# A minibinder against a histidine phosphatase family protein

The target was a bacterial histidine phosphatase family protein.

Target sequence: MKWILIRHGQTQGNREHRYIGCRTDEPLCPEGIAQLQNRHYPPVSRVFVSPMRRCVETADFLYPGVPQTIIGSFRECDFGDFENKNYAELNGRADYQAWIDSGGELPFPHGESRAQFAARCVTAFEQIRQQDEDCAVVAHGGTLMAIMEKFAVPEGGYFDFQAGNGEGFVMEEDGTYRRIAIK

Starting binder: SIKEEIDEALALLEALLKRTNSRFLYFLYEWFATLREMVESGDPNSEDHRALFRFKRKQIDKYIERIARR

Backbone model:
């Protein structure tokens, strides 16, 4: 069996360069929907999906009629006080500068650290990983990176597994993988 | 062209991300990638794209200056 890991399609907040985390439940934008029309994904028997609307809509679009299981722990990182703000709105804030100076290692103020977020993503994937048939995960960029960092063969760093909106990976049972072709 | 300048910024960020586990640089990379897509699609707000590029490009330089002190 194979895992098809897919980052949700583009939203308006993504186009506005905002931190769109688990506190912002916006839909796909028209441009995001149009981009998905050019994506071809292997068929699956079940979709494990982040509860966020942008992920459910992506799963509905790409896998109409396929059973979905909501995985709460796949929701996007809690960006705390930076939620739904763009760079221009945050520039000049002392807390944002401190977070930048840490290289993003500090927790988001009143939010999650990268380590906390990654741990819940990995734990949730471990709990569902044993499947008899091909399955998809439709979630967020950070969710995919956390899973791939833990399980991919050959190993890579967290940021080696970046994927754009509607992009992702096909991962085999042994962790070997390929990027989903973009068209 | 702004497209070529964006591509240069993305290449620089990719190189930095291989050497540094910076979540800030990851978000900055995502923002440049989104900007490139918007420029490619012919978004009518082209002057906004140039202003946004200049703003974000300065953040790369500020970050490099910061890590040079580590």
């Amino acid at each position: 069996m194979k895992w098809i890991l897919i980052r949700h399609g583009q939203t308006q907040g993504n186009r506005e360069h905002r931190y769109i985390g688990c506190r912002t439940d916006e839909p796909l934008c028209p441009e995001g929907i149009a981009q998905l029309q050019n994506r071809h994904y292997p068929p699956v028997s079940r979709v494990f999906v982040s509860p966020m609307r942008r992920c459910v809509e992506t799963a509905d679009f790409l896998y109409p009629g396929v059973p979905q299981t909501i995985i709460g722990s796949f929701r996007e990182c809690d960006f705390g006080d930076f939620e739904n703000k763009n760079y221009a709105e945050l520039n000049g804030r002392a807390d944002y500068q401190a977070w930048i100076d840490s290289g993003g290692e500090l927790p988001f103020p009143h939010g999650e650290s990268r380590a906390q977020f990654a741990a819940r993503c990995v734990t949730a994937f471990e709990q569902i990983r044993q499947q008899d048939e091909d399955c998809a995960v439709v979630a967020h960029g950070g969710t995919l990176m956390a899973i791939m960092e833990k399980f991919a063969v050959p190993e890579g760093g967290y940021f080696d597994f970046q994927a754009g909106n509607g992009e992702g990976f096909v991962m085999e049972e042994d962790g070997t993988y390929r990027r989903i072709a973009i068209k | 062209s702004i497209k070529e300048e964006i591509d240069e910024a993305l290449a620089l960020l990719e190189a930095l991300l291989k050497r540094t586990n910076s979540r800030f640089l990851y978000f900055l990379y995502e923002w440049f990638a989104t900007l490139r897509e918007m420029v490619e699609s012919g978004d009518p707000n082209s002057e906004d794209h140039r202003a946004l590029f200049r703003f974000k490009r300065k953040q790369i330089d500020k970050y490099i200056e910061r890590i040079a002190r580590r």

Every structure and binding outcome described here was predicted by computation, not measured.

## Binder helix 2 and its surroundings

The first mutant carried R23L. In helix 2 of the binder, Arg23 lay against the target's Trp99, Gly104, Phe108 and Arg114. Modelled in the complex, the mutant was a much stronger binder, and it became the parent sequence. Leu23 kept those contacts and also reached target Phe159. Leucine probably suited these aromatic surroundings better than a positive charge held beside Arg114.

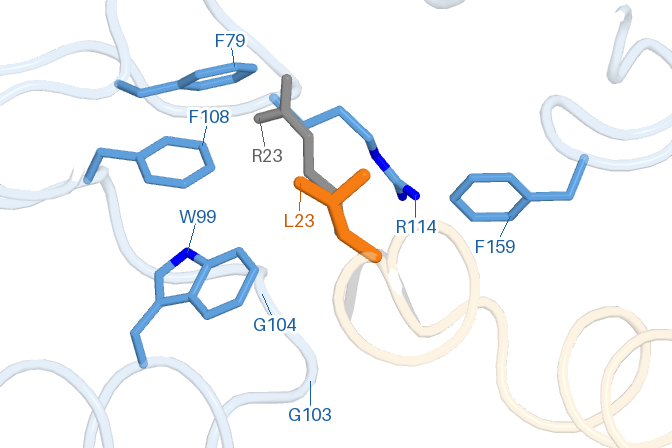
R23L, with the old side chain gray, the new one orange, and target residues including Trp99, Phe108, Arg114 and Phe159 blue. Here and below, any dashes link polar atoms that lie close in one sampled model; the discussion ignores those that don't recur across predictions.

Next came F24M and Q59A. Binder Phe24 rested on target Trp99 and Ile100, while Gln59, in helix 3, hydrogen-bonded to target Tyr87. After these mutations, predicted affinity was lower. Met24 kept the same partners, but Ala59 lost hold of Tyr87, which may have contributed.

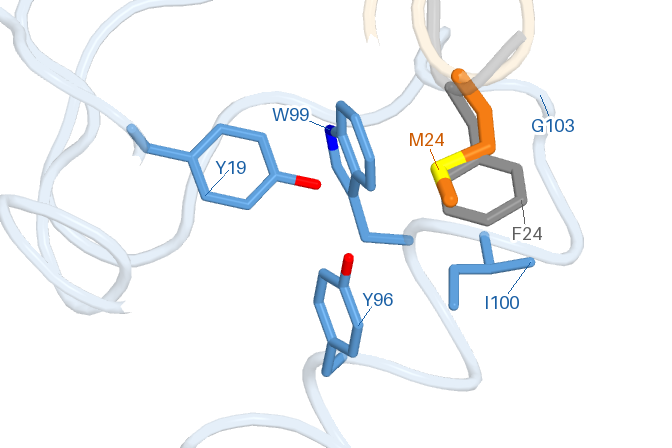
F24M beside target Trp99 and Ile100.

S22F and F55V changed a loop serine that grazed target Gly103 and Phe159, and a helix 3 ring lying against target Tyr87. The complex was predicted to form less readily. Phe22 met Gly103 and Val55 still touched Tyr87, so the contacts offered no clear explanation.

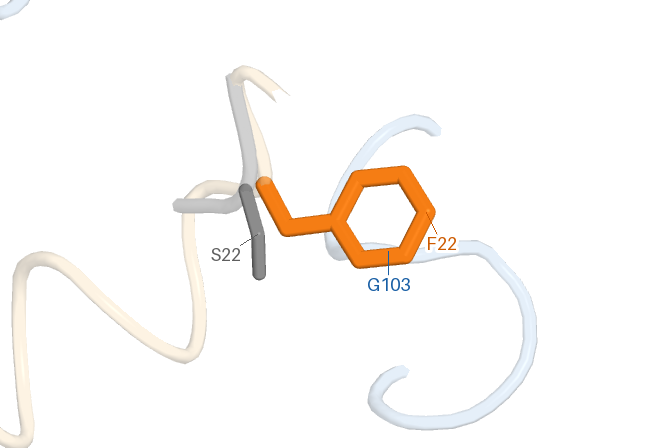
S22F beside target Gly103.

F27Y was paired with M38W. Binder Phe27 sat among target Tyr19, Phe79 and Trp99, while Met38 skimmed target Arg15 and His17. The computed effect on binding was strongly unfavorable. The mutant could not be placed reliably on the target, leaving its contacts unknown. A hydroxyl among the rings or excess bulk at position 38 might have been responsible.

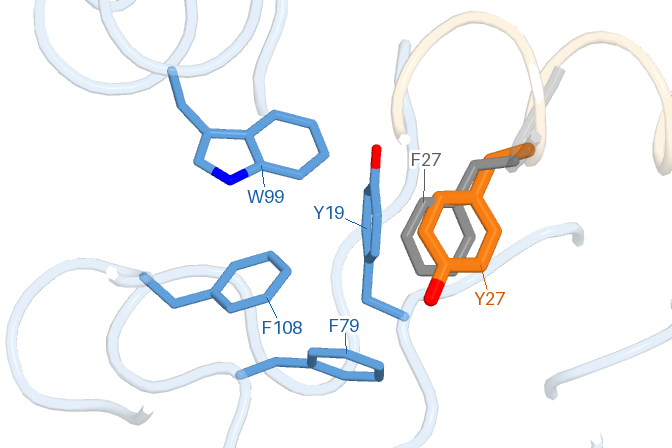
F27Y with target Tyr19, Phe79, Trp99 and Phe108.

L17Q and S22V altered a helix 1 leucine touching target Phe159 and, again, the serine near target Gly103. The modelled mutant appeared to be a weaker binder. Gln17 stayed on Phe159 and Val22 met Gly103, but binder Leu23 lost target Trp99 and Phe108, suggesting that nearby hydrophobic packing had been disturbed.

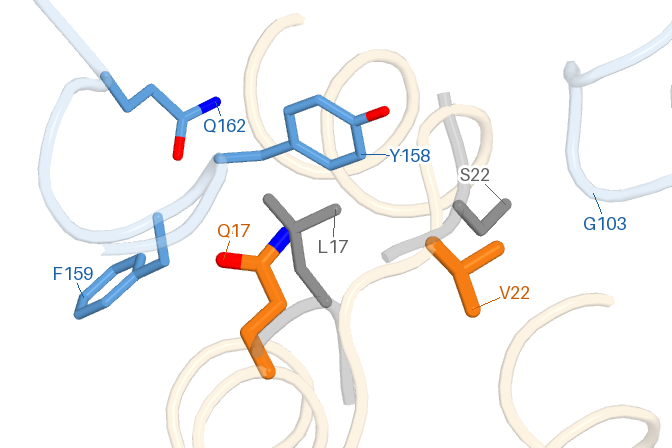
L17Q and S22V near target Gly103 and Phe159.

F24L and W31N replaced two binder aromatics: Phe24, on target Trp99 and Ile100, and Trp31, on target His17, Tyr19 and Tyr87. Computed affinity fell. Leu24 kept its partners and took over the backbone hydrogen bond to target Gly103 from binder Leu23. Asn31 hydrogen-bonded to His17 but no longer reached the tyrosines, a plausible cost of losing the large ring.

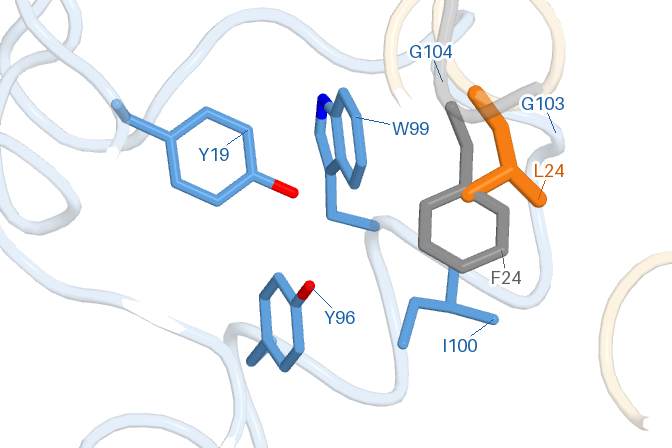
F24L near target Trp99, Ile100 and Gly103.

## Around target Arg15, His17 and Tyr87

M38Q and K56F changed two loosely engaged binder residues, Met38 near target Arg15 and His17, and Lys56 near His17 and Tyr87. The complex was expected to form more readily, and this mutant became the parent sequence. Gln38 hydrogen-bonded to the backbone of Arg15, and Phe56 settled against His17 and Tyr87. Either the new bond or the aromatic packing could have supplied the gain.

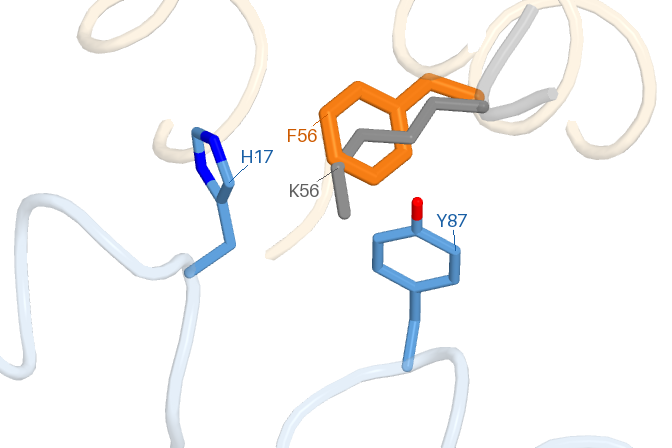
K56F beside target His17 and Tyr87.

E37P and Q38F followed in helix 2. Binder Glu37 brushed target Gln10 and Gln35, and Gln38 held its bond to target Arg15. The prediction for binding was unfavorable. Pro37 made no lasting contact, and Phe38 only grazed Arg15. The lost hydrogen bond and proline's tendency to disrupt helices were both possible causes.

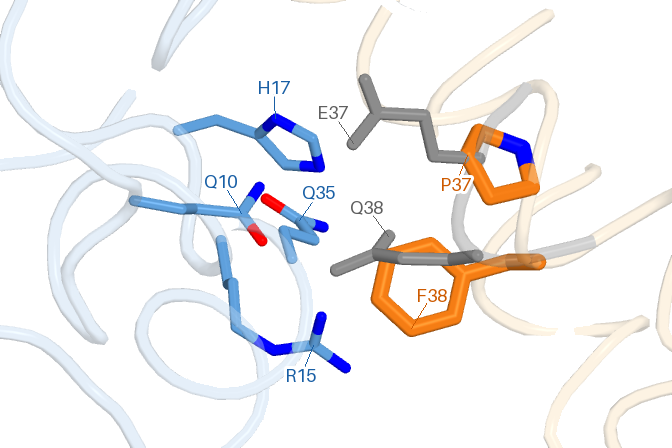
E37P and Q38F near target Gln10, Arg15 and Gln35.

N21D was combined with W31N. Binder Asn21, in a loop, lightly touched target Gly103, Arg114 and Phe159, while Trp31 spanned target His17, Tyr19 and Tyr87. In the model, this mutant seemed to bind more weakly. Asp21 gained a salt bridge to Arg114, but Asn31 missed Tyr19. Both mutants carrying W31N had lost that contact, hinting that the tryptophan mattered, though it was never changed alone.

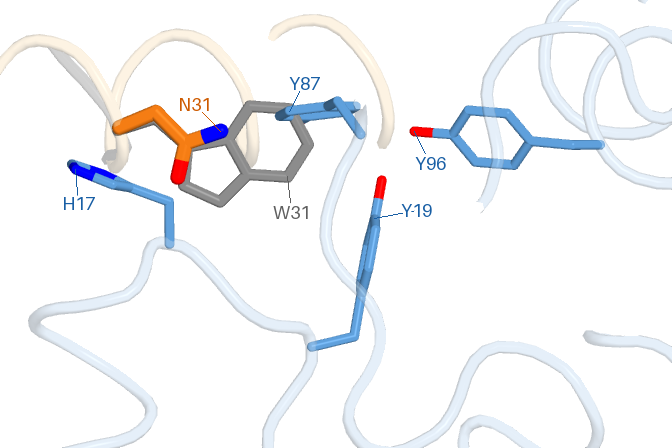
W31N with target His17, Tyr19 and Tyr87.

F24L returned, now with L52D. Binder Phe24 lay on target Trp99 and Ile100, and Leu52, in helix 3, on target His17 and Tyr87. Predicted affinity was higher, and both mutations entered the parent sequence. Asp52 hydrogen-bonded to His17 and Tyr87, while binder Leu24 and Ser22 bonded to the backbone of target Gly103. Binder Phe27 also gained target Phe108, although Trp31 lost Tyr87. A carboxylate plausibly suited the polar groups of histidine and tyrosine, but neither mutation could be credited alone.

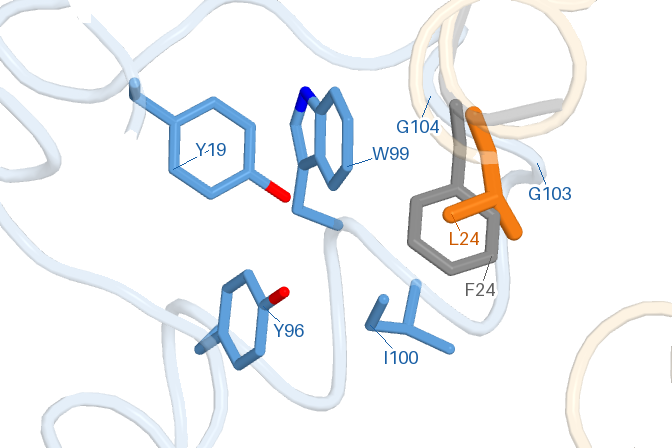
F24L with target Trp99, Ile100, Gly103 and Gly104.

## The binder loops and the length of helix 2

N21S and D43E both fell in binder loops. Asn21 skimmed target Glu105, Arg114 and Phe159, and Asp43 had no stable partner. The complex was predicted to form about as readily, so the parent sequence was kept. Ser21 hydrogen-bonded to Arg114. Glu43 formed a salt bridge with target Arg15 but also approached target Glu31, where repulsion may have offset the gains.

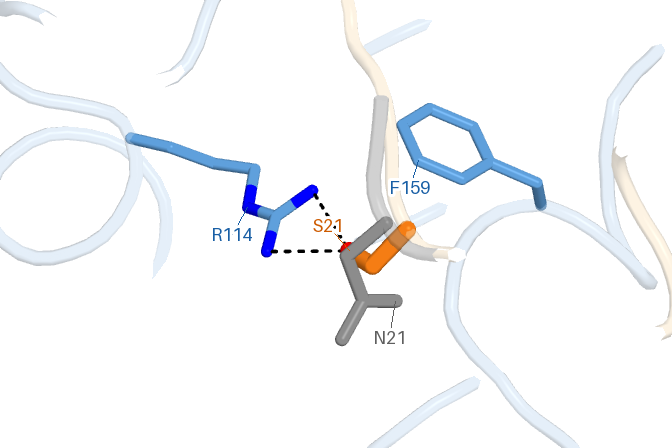
N21S near target Arg114 and Phe159.

F27M and Y29M replaced binder Phe27, nestled among target Tyr19, Phe79, Trp99 and Phe108, and Tyr29, which leaned on target Gln162. The computed effect on binding was unfavorable. Met27 lost Phe108, and Met29 hardly reached Gln162. Flexible chains probably covered these surfaces less well than rings.

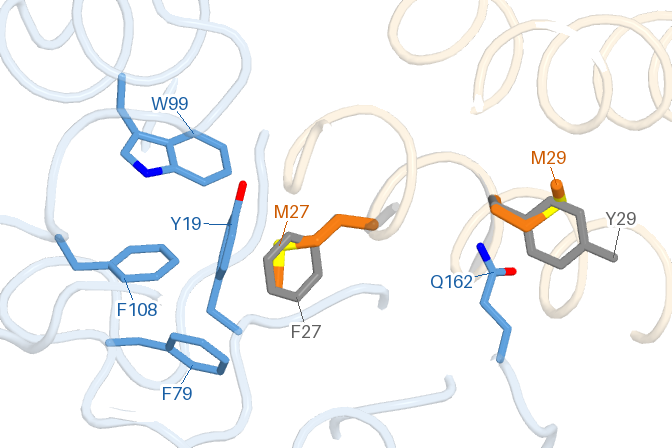
F27M and Y29M with target Tyr19, Phe79, Trp99, Phe108 and Gln162.

E37Q came with A51E. Binder Glu37 by now hydrogen-bonded to target Gln10 and Gln35, while Ala51 just brushed target Tyr87. As modelled, the mutant bound about as well, and it was not carried forward. Gln37 kept only the bond to Gln10, and Glu51 remained peripheral, suggesting that the bond to Gln35 was dispensable.

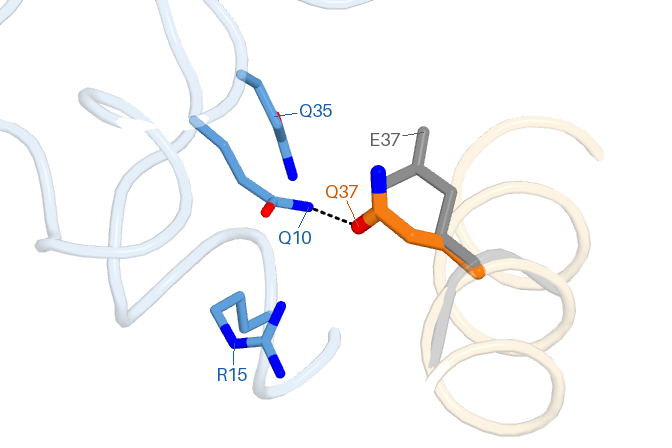
E37Q near target Gln10, Arg15 and Gln35.

T34Y and A51W enlarged binder Thr34, which sat against target Arg15 and His17, and Ala51, at the edge of target Tyr87. Afterwards, predicted affinity was far lower. Tyr34 retained only His17, and Trp51 found no stable partner. Binder Glu37 lost its hydrogen bonds and Phe27 lost target Phe108, as though added bulk had displaced helix 2.

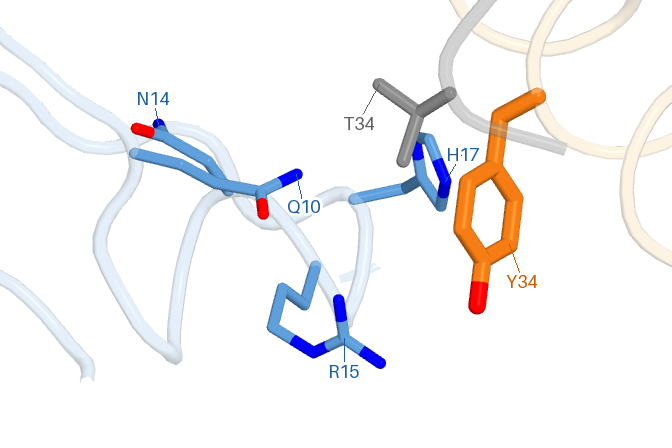
T34Y near target Gln10, Asn14, Arg15 and His17.

F27M was then made alone, replacing the ring held among target Tyr19, Phe79, Trp99 and Phe108. The complex was expected to form less readily. Met27 again failed to reach Phe108. This mutation was therefore costly by itself, probably because phenylalanine filled the aromatic pocket better.

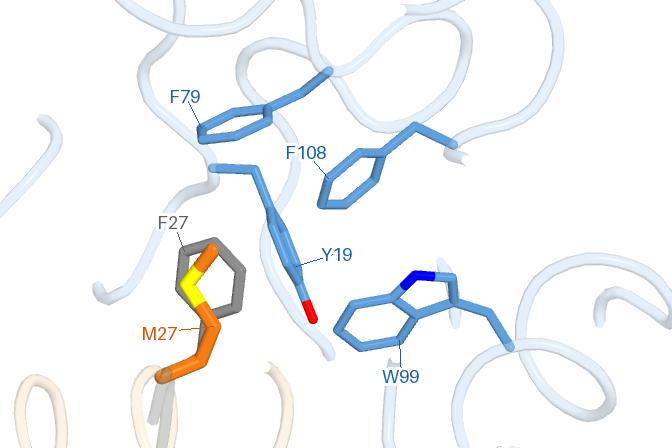
F27M among target Tyr19, Phe79, Trp99 and Phe108.

L17I and L23W changed binder Leu17, on target Phe159, and Leu23, then against target Gly104, Phe108 and Phe159. The predicted effect on binding was roughly neutral, and the parent sequence stood. Ile17 kept Phe159, and Trp23 newly reached target Cys77, Phe79, Met145 and Tyr158. However, binder Leu24 lost target Ile100 and its bond to Gly103, and binder Phe27 lost target Trp99. The gains and losses may have cancelled.

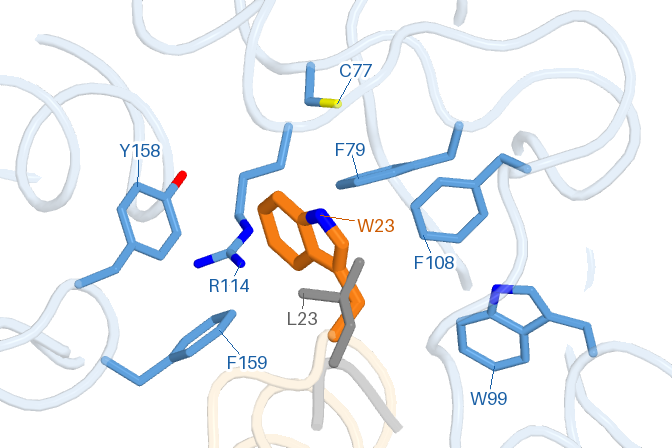
L23W with target Cys77, Phe79, Phe108, Tyr158 and Phe159.

## The interface as a whole

The best design carried R23L, F24L, M38Q, L52D and K56F. Its interface was modelled with confidence, and it was predicted to bind far better than the starting binder.

Final sequence: SIKEEIDEALALLEALLKRTNSLLLYFLYEWFATLREQVESGDPNSEDHRADFRFFRKQIDKYIERIARR

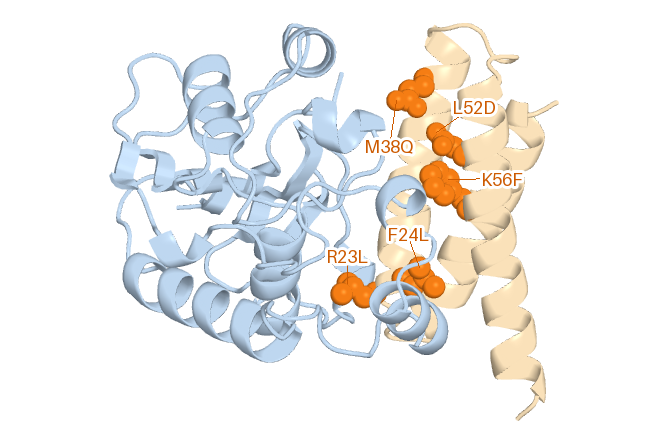
The final complex, with the target pale blue, the binder pale orange, and side chains that differ from the start as orange spheres.

The predictions favored a hydrophobic face on binder helix 2 against the target's aromatic cluster: leucine rather than arginine at 23, phenylalanine at 27, and probably tryptophan at 31. Leucine at 24 was favored in combination with Asp52. Binder Tyr26, lying on target Met145, Phe159 and Gln162, and Glu30, salt-bridged to target Arg7, also belonged to this interface but were never varied.

Around target Arg15, His17 and Tyr87, the predictions favored mixed chemistry in the binder: a small residue at 34, hydrogen-bonding side chains at 38 and 52, and aromatic rings at 55 and 56. These preferences came from paired mutations and were less certain. The changes to avoid were methionine at 27 and, with the same caution about pairs, tyrosine at 27, asparagine at 31, proline at 37, larger hydrophobic residues at 22, and bulky rings at 34, 38 or 51.